# Minibinder substitutions against a Leptolyngbya HD domain-containing protein

Target sequence: MFVDRRNWLRKRWRFSDPLFWQLIAAYSSQDRYYHTVEHLYHVLSMLEQLGGESIALNLAAWFHDAVYDTHAQDNEENSAELAAALFPEFEQIHQVRNLILCTKTHQAFDAESQILLDADLAILSTEPEHYQSYAAAIRKEYFWVTDEDYRIGRSRVLESFLHRDRIYSTPTMQAREAIARRNLDAELQRLAHL

Starting binder: MSKEEMKELYEDLLSFLEELIEKGKLEMVARLLKDFLEDMFEFMGDDFKEAYIAIVESSGSKEEAYKKILEEIEKNLDEFLEKLYEYKKREAQ

Predicted starting complex, target first:
Amino acid sequence: MFVDRRNWLRKRWRFSDPLFWQLIAAYSSQDRYYHTVEHLYHVLSMLEQLGGESIALNLAAWFHDAVYDTHAQDNEENSAELAAALFPEFEQIHQVRNLILCTKTHQAFDAESQILLDADLAILSTEPEHYQSYAAAIRKEYFWVTDEDYRIGRSRVLESFLHRDRIYSTPTMQAREAIARRNLDAELQRLAHL
Amino acid sequence: MSKEEMKELYEDLLSFLEELIEKGKLEMVARLLKDFLEDMFEFMGDDFKEAYIAIVESSGSKEEAYKKILEEIEKNLDEFLEKLYEYKKREAQ
Repeated sequence: MFVDRRNWLRKRWRFSDPLFWQLIAAYSSQDRYYHTVEHLYHVLSMLEQLGGESIALNLAAWFHDAVYDTHAQDNEENSAELAAALFPEFEQIHQVRNLILCTKTHQAFDAESQILLDADLAILSTEPEHYQSYAAAIRKEYFWVTDEDYRIGRSRVLESFLHRDRIYSTPTMQAREAIARRNLDAELQRLAHL
Repeated sequence: MSKEEMKELYEDLLSFLEELIEKGKLEMVARLLKDFLEDMFEFMGDDFKEAYIAIVESSGSKEEAYKKILEEIEKNLDEFLEKLYEYKKREAQ
């Protein structure tokens, strides 16, 4: 329902109403199937569950996928630049930029980035049907890529997570590590049969 | 979520959409209206959908269409909110 996520989000937005709707519009573009208002909600909801209270951390979550074009290589950079342009006098704007930028590589640099990255990757440890819906949504966002090129590229991303000693940094999410690894392995197997 | 919270959200959105139309930012209008219109079609039924279609078919520009669509939404907003609130209340039970 339109109202459910947008009301939840509106109650947590601490800045101007016009800027709120500008962000919602960004997450509402028709080429987004995963990186939508639902994804924004899920990340911010996970920040609350993981104890992520700072303004900088939450602002970074709001903006981390604000610019999203699957043809581009600089989405995170442009998202960080957008946040910096809109909040130039915010004392912690450099932390906001660094938090957004780290979502490109999922390499944490401090406690806040550990929380943000775990929140961003929480989708990996969901129930198998939910994971499969997520994987299908990602495929739809890359509709312009051939099945062969998608298989190769997607497999590399999944393998990069599986090769890590740990996917998650926070204790809460580390308890879900095995679930995430099973989901990633299952997608790799499905991709091998494309 | 209270009916007053729902009303505030939708009224804030409608005010923002009016500003976007006046500024000619029609792509943003389309993005923000898409899911909202889907809910309106679901809860308000064929009469609202027929009114929507008539507006689209009779308007000479997207700007004119959106202005009339917002007027039609505002006309139906209280009824829509009642139906949505009752739906949400039963869903919570």

All structures and binding outcomes here came from computational prediction, and none was measured in an assay.

## Round 1: L9F/K34R

If tested, L9F/K34R was expected to come out ahead of the starting binder. Leu9, in the binder's first helix, had touched the target's Val3, Arg6, Asn7, Arg10 and Trp21. The larger Phe9 kept these and reached Phe2 as well. In the second helix, Lys34 had lacked a steady partner, whereas Arg34 hydrogen-bonded to the backbone of target Ser28 and lay against Gln30. Either substitution could have helped, and both went into the current lead.

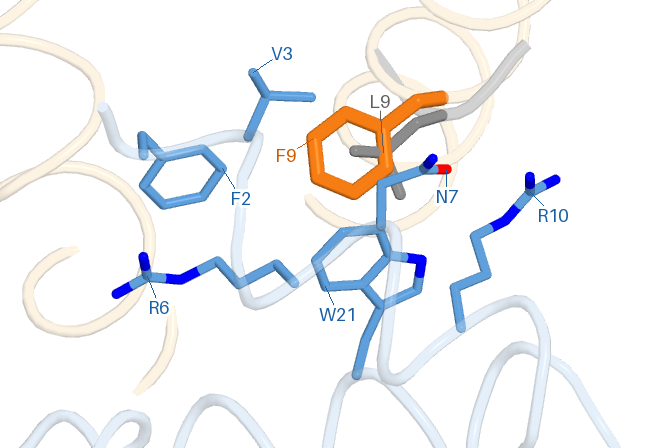
L9F beside target Phe2, Val3, Arg6, Asn7, Arg10 and Trp21, with the old side chain gray, the new one orange and the target blue. Only one of the repeated predictions is pictured each time, with dashes for its possible hydrogen bonds; the text counts only contacts that most of the models share.

## Round 2: Y10L/R31W/L32V

With Y10L/R31W/L32V, predicted affinity fell far below that of the current lead. The binder could not be placed reliably, leaving only the old contacts as clues. Tyr10 had covered target Phe2 and Val3, and Leu32 had met Trp21, Ile24 and Ala25, so smaller side chains may have left gaps. Trp31 also replaced an arginine that hydrogen-bonded to the target's Ala25 backbone.

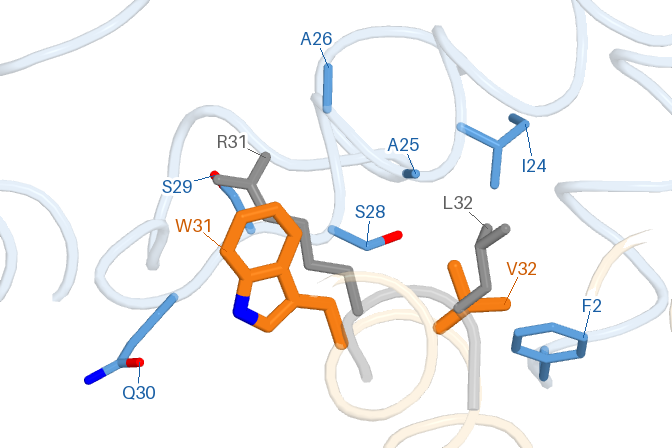
R31W and L32V near target Ile24, Ala25, Ser28 and Ser29.

## Round 3: L13Y/F16H/F36V

Due to L13Y/F16H/F36V, the modelled interaction was badly undermined. Tyr13 still touched target Phe2 and Trp21, and Val36 still touched Phe2. His16 hydrogen-bonded to Trp21 but gave up Pro18, while the binder's Phe9 lost Arg10 and Trp21. The new bond probably could not repay the loss of nonpolar packing.

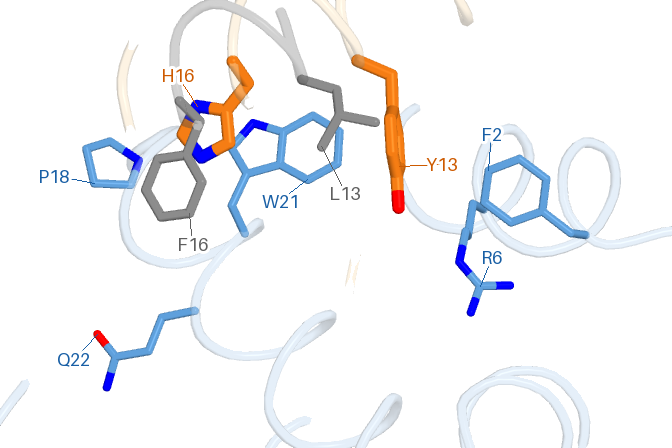
F16H and L13Y near target Phe2, Pro18 and Trp21.

## Round 4: L13F/R31K/K88E

L13F/R31K/K88E was predicted to finish far behind the current lead. Phe13 kept target Trp21 but lost Phe2, as did the binder's Phe9. Lys31 lacked the arginine's hydrogen bond to the Ala25 backbone. In the binder's fourth helix, Glu88 replaced a salt bridge to target Asp4 with a pairing of like charges. All three were plausible liabilities.

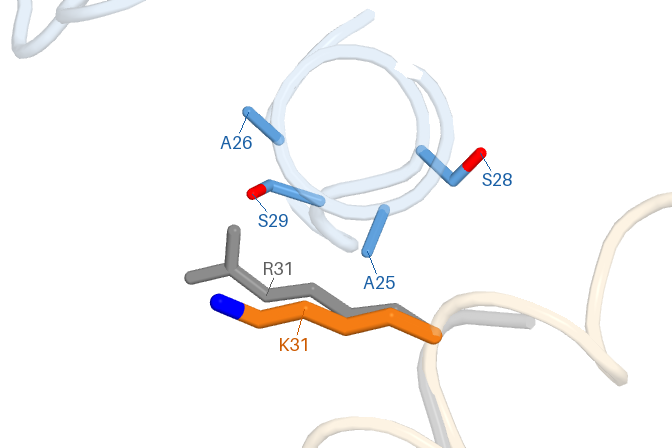
R31K beside target Ala25, Ala26, Ser28 and Ser29.

## Round 5: E5R/M28G/D39A

With E5R/M28G/D39A, computed affinity dropped sharply, and no trustworthy binding arrangement emerged. Arg5 reversed a charge that had paired with target Lys11. Gly28 removed the side chain resting on Gln22 and Ala25, and glycine tends to destabilize helices. Ala39 could not reproduce the aspartate's hydrogen bond to the target's Phe2 backbone.

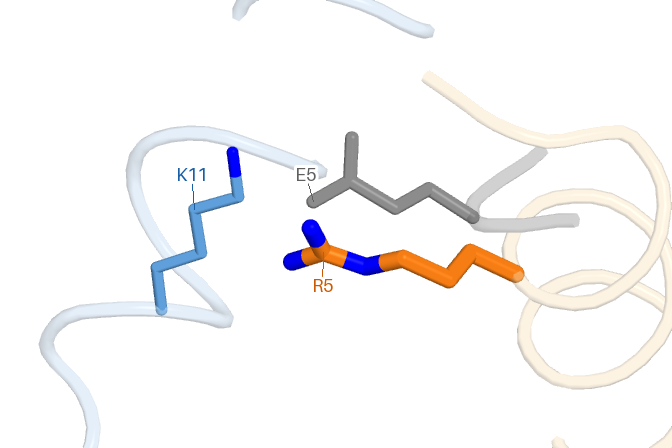
E5R beside target Lys11.

## Round 6: D12E/R31N/F36L

D12E/R31N/F36L reinforced the predicted interaction. Glu12 kept the salt bridge to target Arg10 and remained near the like-charged Asp17, but also touched and hydrogen-bonded to Trp21, presumably thanks to its extra length. Asn31 preserved the bond to the Ala25 backbone, and Leu36 stayed against Phe2. The binder's Glu5 lost its salt bridge to Lys11, which suggested that pair was dispensable, and Phe9 let go of Arg10. All three substitutions were carried forward.

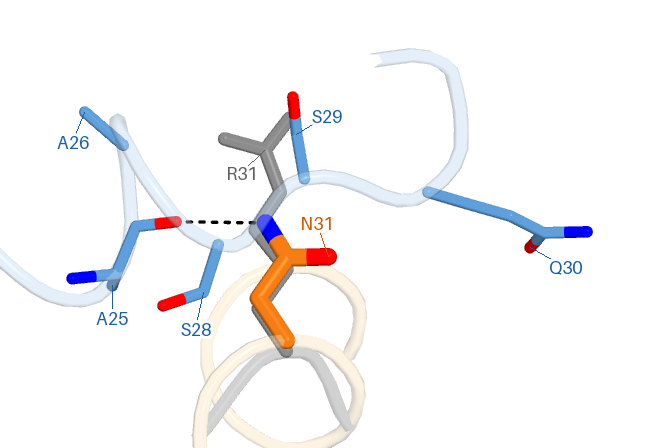
R31N beside target Ala25, Ser28, Ser29 and Gln30.

## Round 7: L13V/L17M/D35E

In a test, L13V/L17M/D35E would be expected to beat the current lead. Val13, though smaller, retained target Phe2 and Trp21, and binder position 17 had no stable target contact before or after. Glu35 kept the aspartate's salt bridge to Arg6 and its contact with Phe2, adding a hydrogen bond to the Phe2 backbone. That bond was the most visible gain, although it was not isolated. This variant became the current lead.

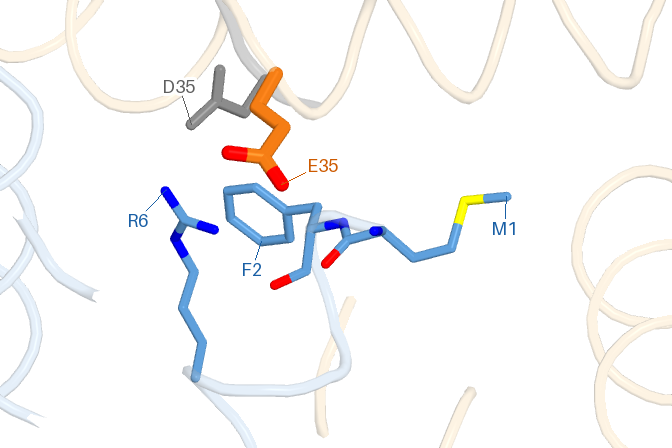
D35E beside target Met1, Phe2 and Arg6.

## Round 8: F9E/F16L

With F9E/F16L, predicted affinity fell steeply. Glu9 formed salt bridges with target Arg6 and Arg10 but abandoned Phe2, Val3 and Asn7. Leu16 held Trp21 while losing Pro18 and Gln22, and the binder's Tyr10 came away from Phe2. Charge pairing apparently could not replace the surface that the two rings had covered.

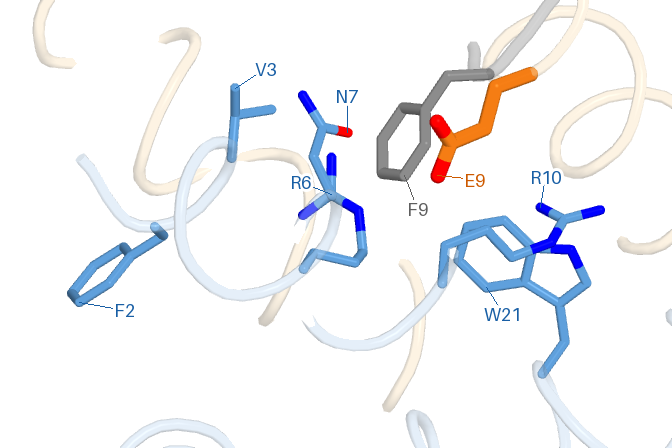
F9E among target Phe2, Val3, Arg6, Asn7, Arg10 and Trp21.

## Round 9: F9R/N31D

Due to F9R/N31D, the computed interaction was severely weakened, and the binder's placement became uncertain. Arg9 would have brought positive charge toward target Arg6 and Arg10 while removing the ring from Phe2 and Trp21. Asp31 lacked the side-chain amide with which asparagine could donate a hydrogen bond to the Ala25 backbone.

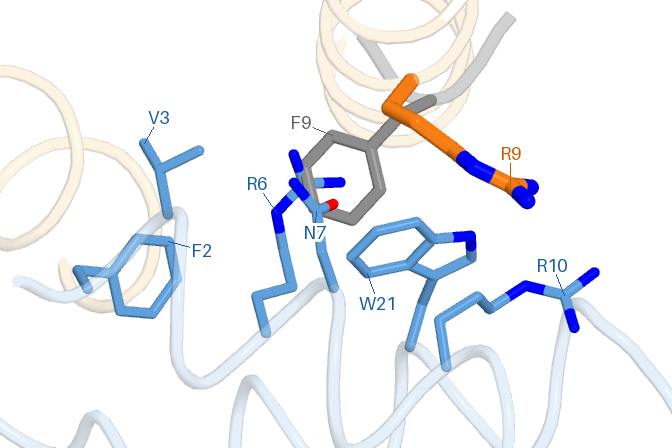
F9R near target Phe2, Arg6, Arg10 and Trp21.

## Round 10: M28Q/K67E

If tested, M28Q/K67E was expected to come out about level with the current lead. Gln28 kept target Ala25 but lost the methionine's contact with Gln22, which suggested that contact mattered little. Binder position 67 had no lasting partner on the target with either charge. Neither substitution was kept.

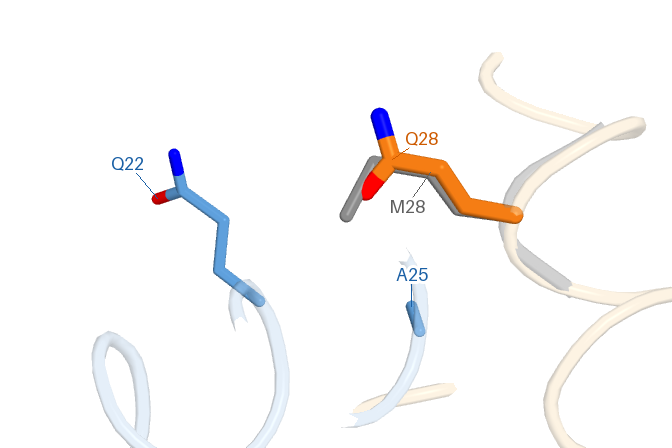
M28Q beside target Gln22 and Ala25.

## Round 11: F9Y/L84Q/Y87F

With F9Y/L84Q/Y87F, modelled affinity declined greatly. Tyr9 picked up target Arg10 but lost Phe2, as did the binder's Tyr10 and Val13. The added hydroxyl may have shifted this whole nonpolar cluster. Position 84 only grazed target Met1 and Val3 as either residue, while Phe87 lost the tyrosine's contact with Met1.

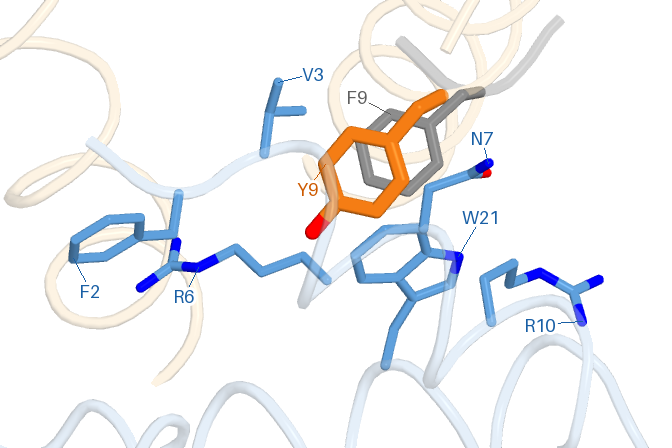
F9Y with target Phe2, Val3, Arg6, Asn7, Arg10 and Trp21.

## Round 12: F9Y/M28L/N31G

F9Y/M28L/N31G strongly undermined the predicted interaction. Tyr9 hydrogen-bonded to target Arg6, but binder positions 9, 10 and 13 again all lost Phe2. The repeat cast suspicion on the tyrosine, although it never appeared alone. Leu28 also lost target Gln22, and Gly31 gave up the Ala25 backbone bond, merely brushing Ser28.

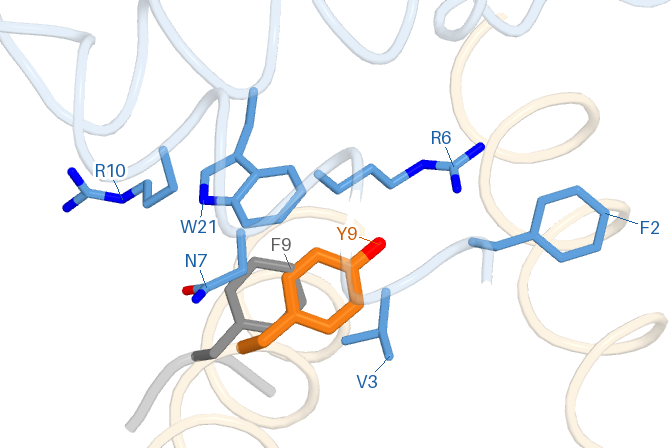
F9Y near target Phe2, Val3, Arg6 and Trp21.

## Round 13: F9E/L32M/Y87F

F9E/L32M/Y87F was expected to trail the current lead by a wide margin. The prediction gave no dependable complex, so new contacts could not be read. Glu9 again removed the ring from target Phe2 and Trp21, Met32 replaced a leucine seated on Ile24 and Ala25, and Phe87 altered a contact with Met1. Their separate costs remained unknown.

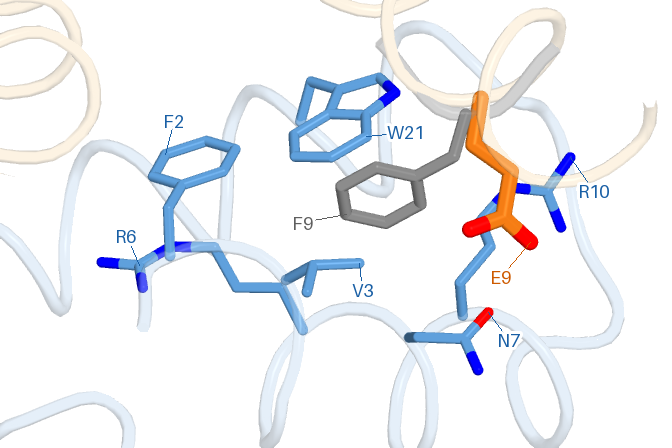
F9E, laid onto the earlier design's pose, near target Phe2, Arg6, Arg10 and Trp21.

## Round 14: Y10K/E12D/L36H

With Y10K/E12D/L36H, predicted affinity plunged, and the model found no convincing fit. Tyr10 and Leu36 had both touched target Phe2, a ring probably ill suited to charged lysine or polar histidine. Asp12 shortened the side chain that had reached Trp21, though earlier designs had docked with aspartate there, making it the less likely cause.

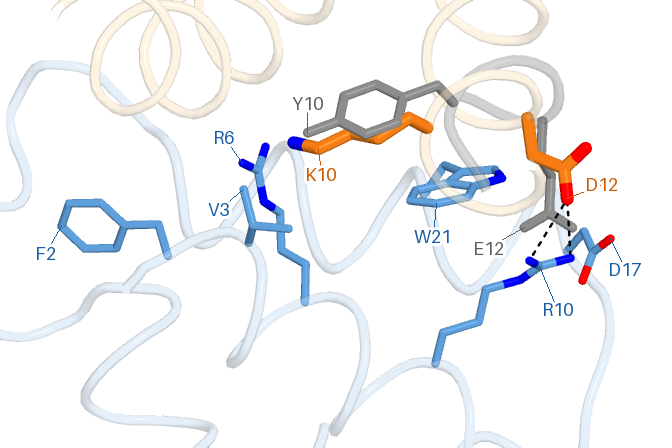
E12D and Y10K near target Phe2, Val3, Arg10, Asp17 and Trp21.

## Round 15: V13L/R34N

Due to V13L/R34N, the modelled interaction was weakened, though less drastically. Leu13 touched target Phe2 and Trp21 just as valine had. The short Asn34 lost the Ser28 backbone bond and only skimmed Gln30, consistent with a need for arginine's reach. Elsewhere, binder Tyr10 lost Phe2 and Glu12 lost its hydrogen bond to Trp21, so the larger leucine may also have contributed.

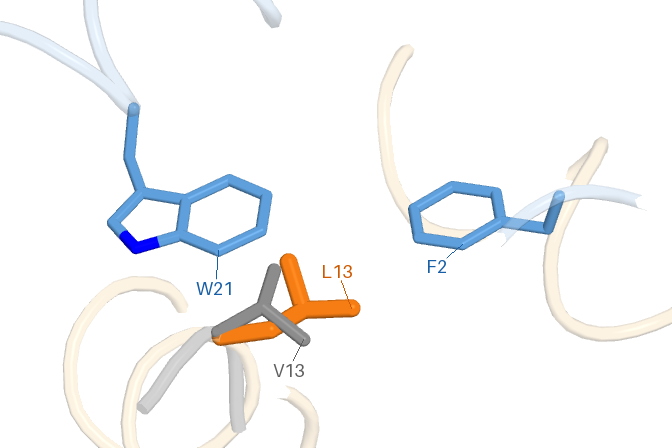
V13L between target Phe2 and Trp21.

## The best design and what this target wants

The round 7 design was the best overall, predicted to bind far better than the starting binder through a confidently modelled interface. It carried L9F/D12E/L13V/L17M/R31N/K34R/D35E/F36L.

Final binder: MSKEEMKEFYEEVLSFMEELIEKGKLEMVANLLRELLEDMFEFMGDDFKEAYIAIVESSGSKEEAYKKILEEIEKNLDEFLEKLYEYKKREAQ

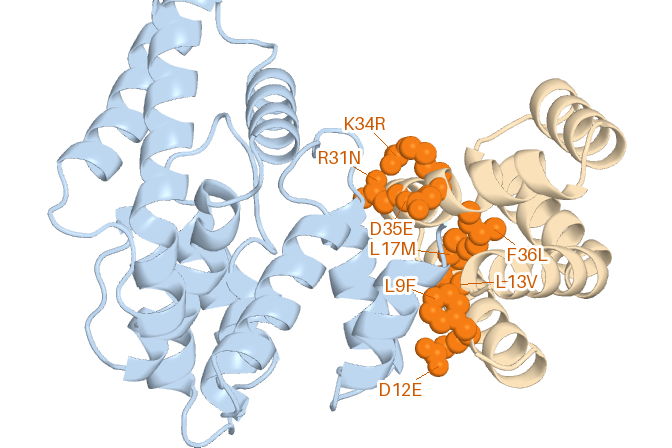
The final complex, with the target pale blue, the binder pale orange and side chains that differ from the start as orange spheres.

Substitutions always came in groups, so preferences at single positions remained inferences. Above all, the predictions favored nonpolar cover for the target's Phe2 and Trp21. The binder supplied it with Phe9, aromatic rings at 10 and 16, a compact Val13 and Leu36, while Leu32 covered neighboring Ile24 and Ala25.

Around that core, they favored polar side chains able to reach specific partners: binder Glu12 for target Arg10 and Trp21, Glu35 for Arg6, and Lys88 for Asp4. Hydrogen bonds to the target's backbone came from Asn31 (to Ala25), Arg34 (to Ser28), and Glu35 and Asp39 (to Phe2). Binder position 28 appeared to tolerate glutamine.

The predictions disfavored designs with a charge or hydroxyl at binder position 9, bulky rings at 13, a replacement for Tyr10 or Phe16, a lost backbone bond at 31, or an acid facing target Asp4. New salt bridges and hydrogen bonds did not rescue variants that lost packing around the target's Phe2 and Trp21.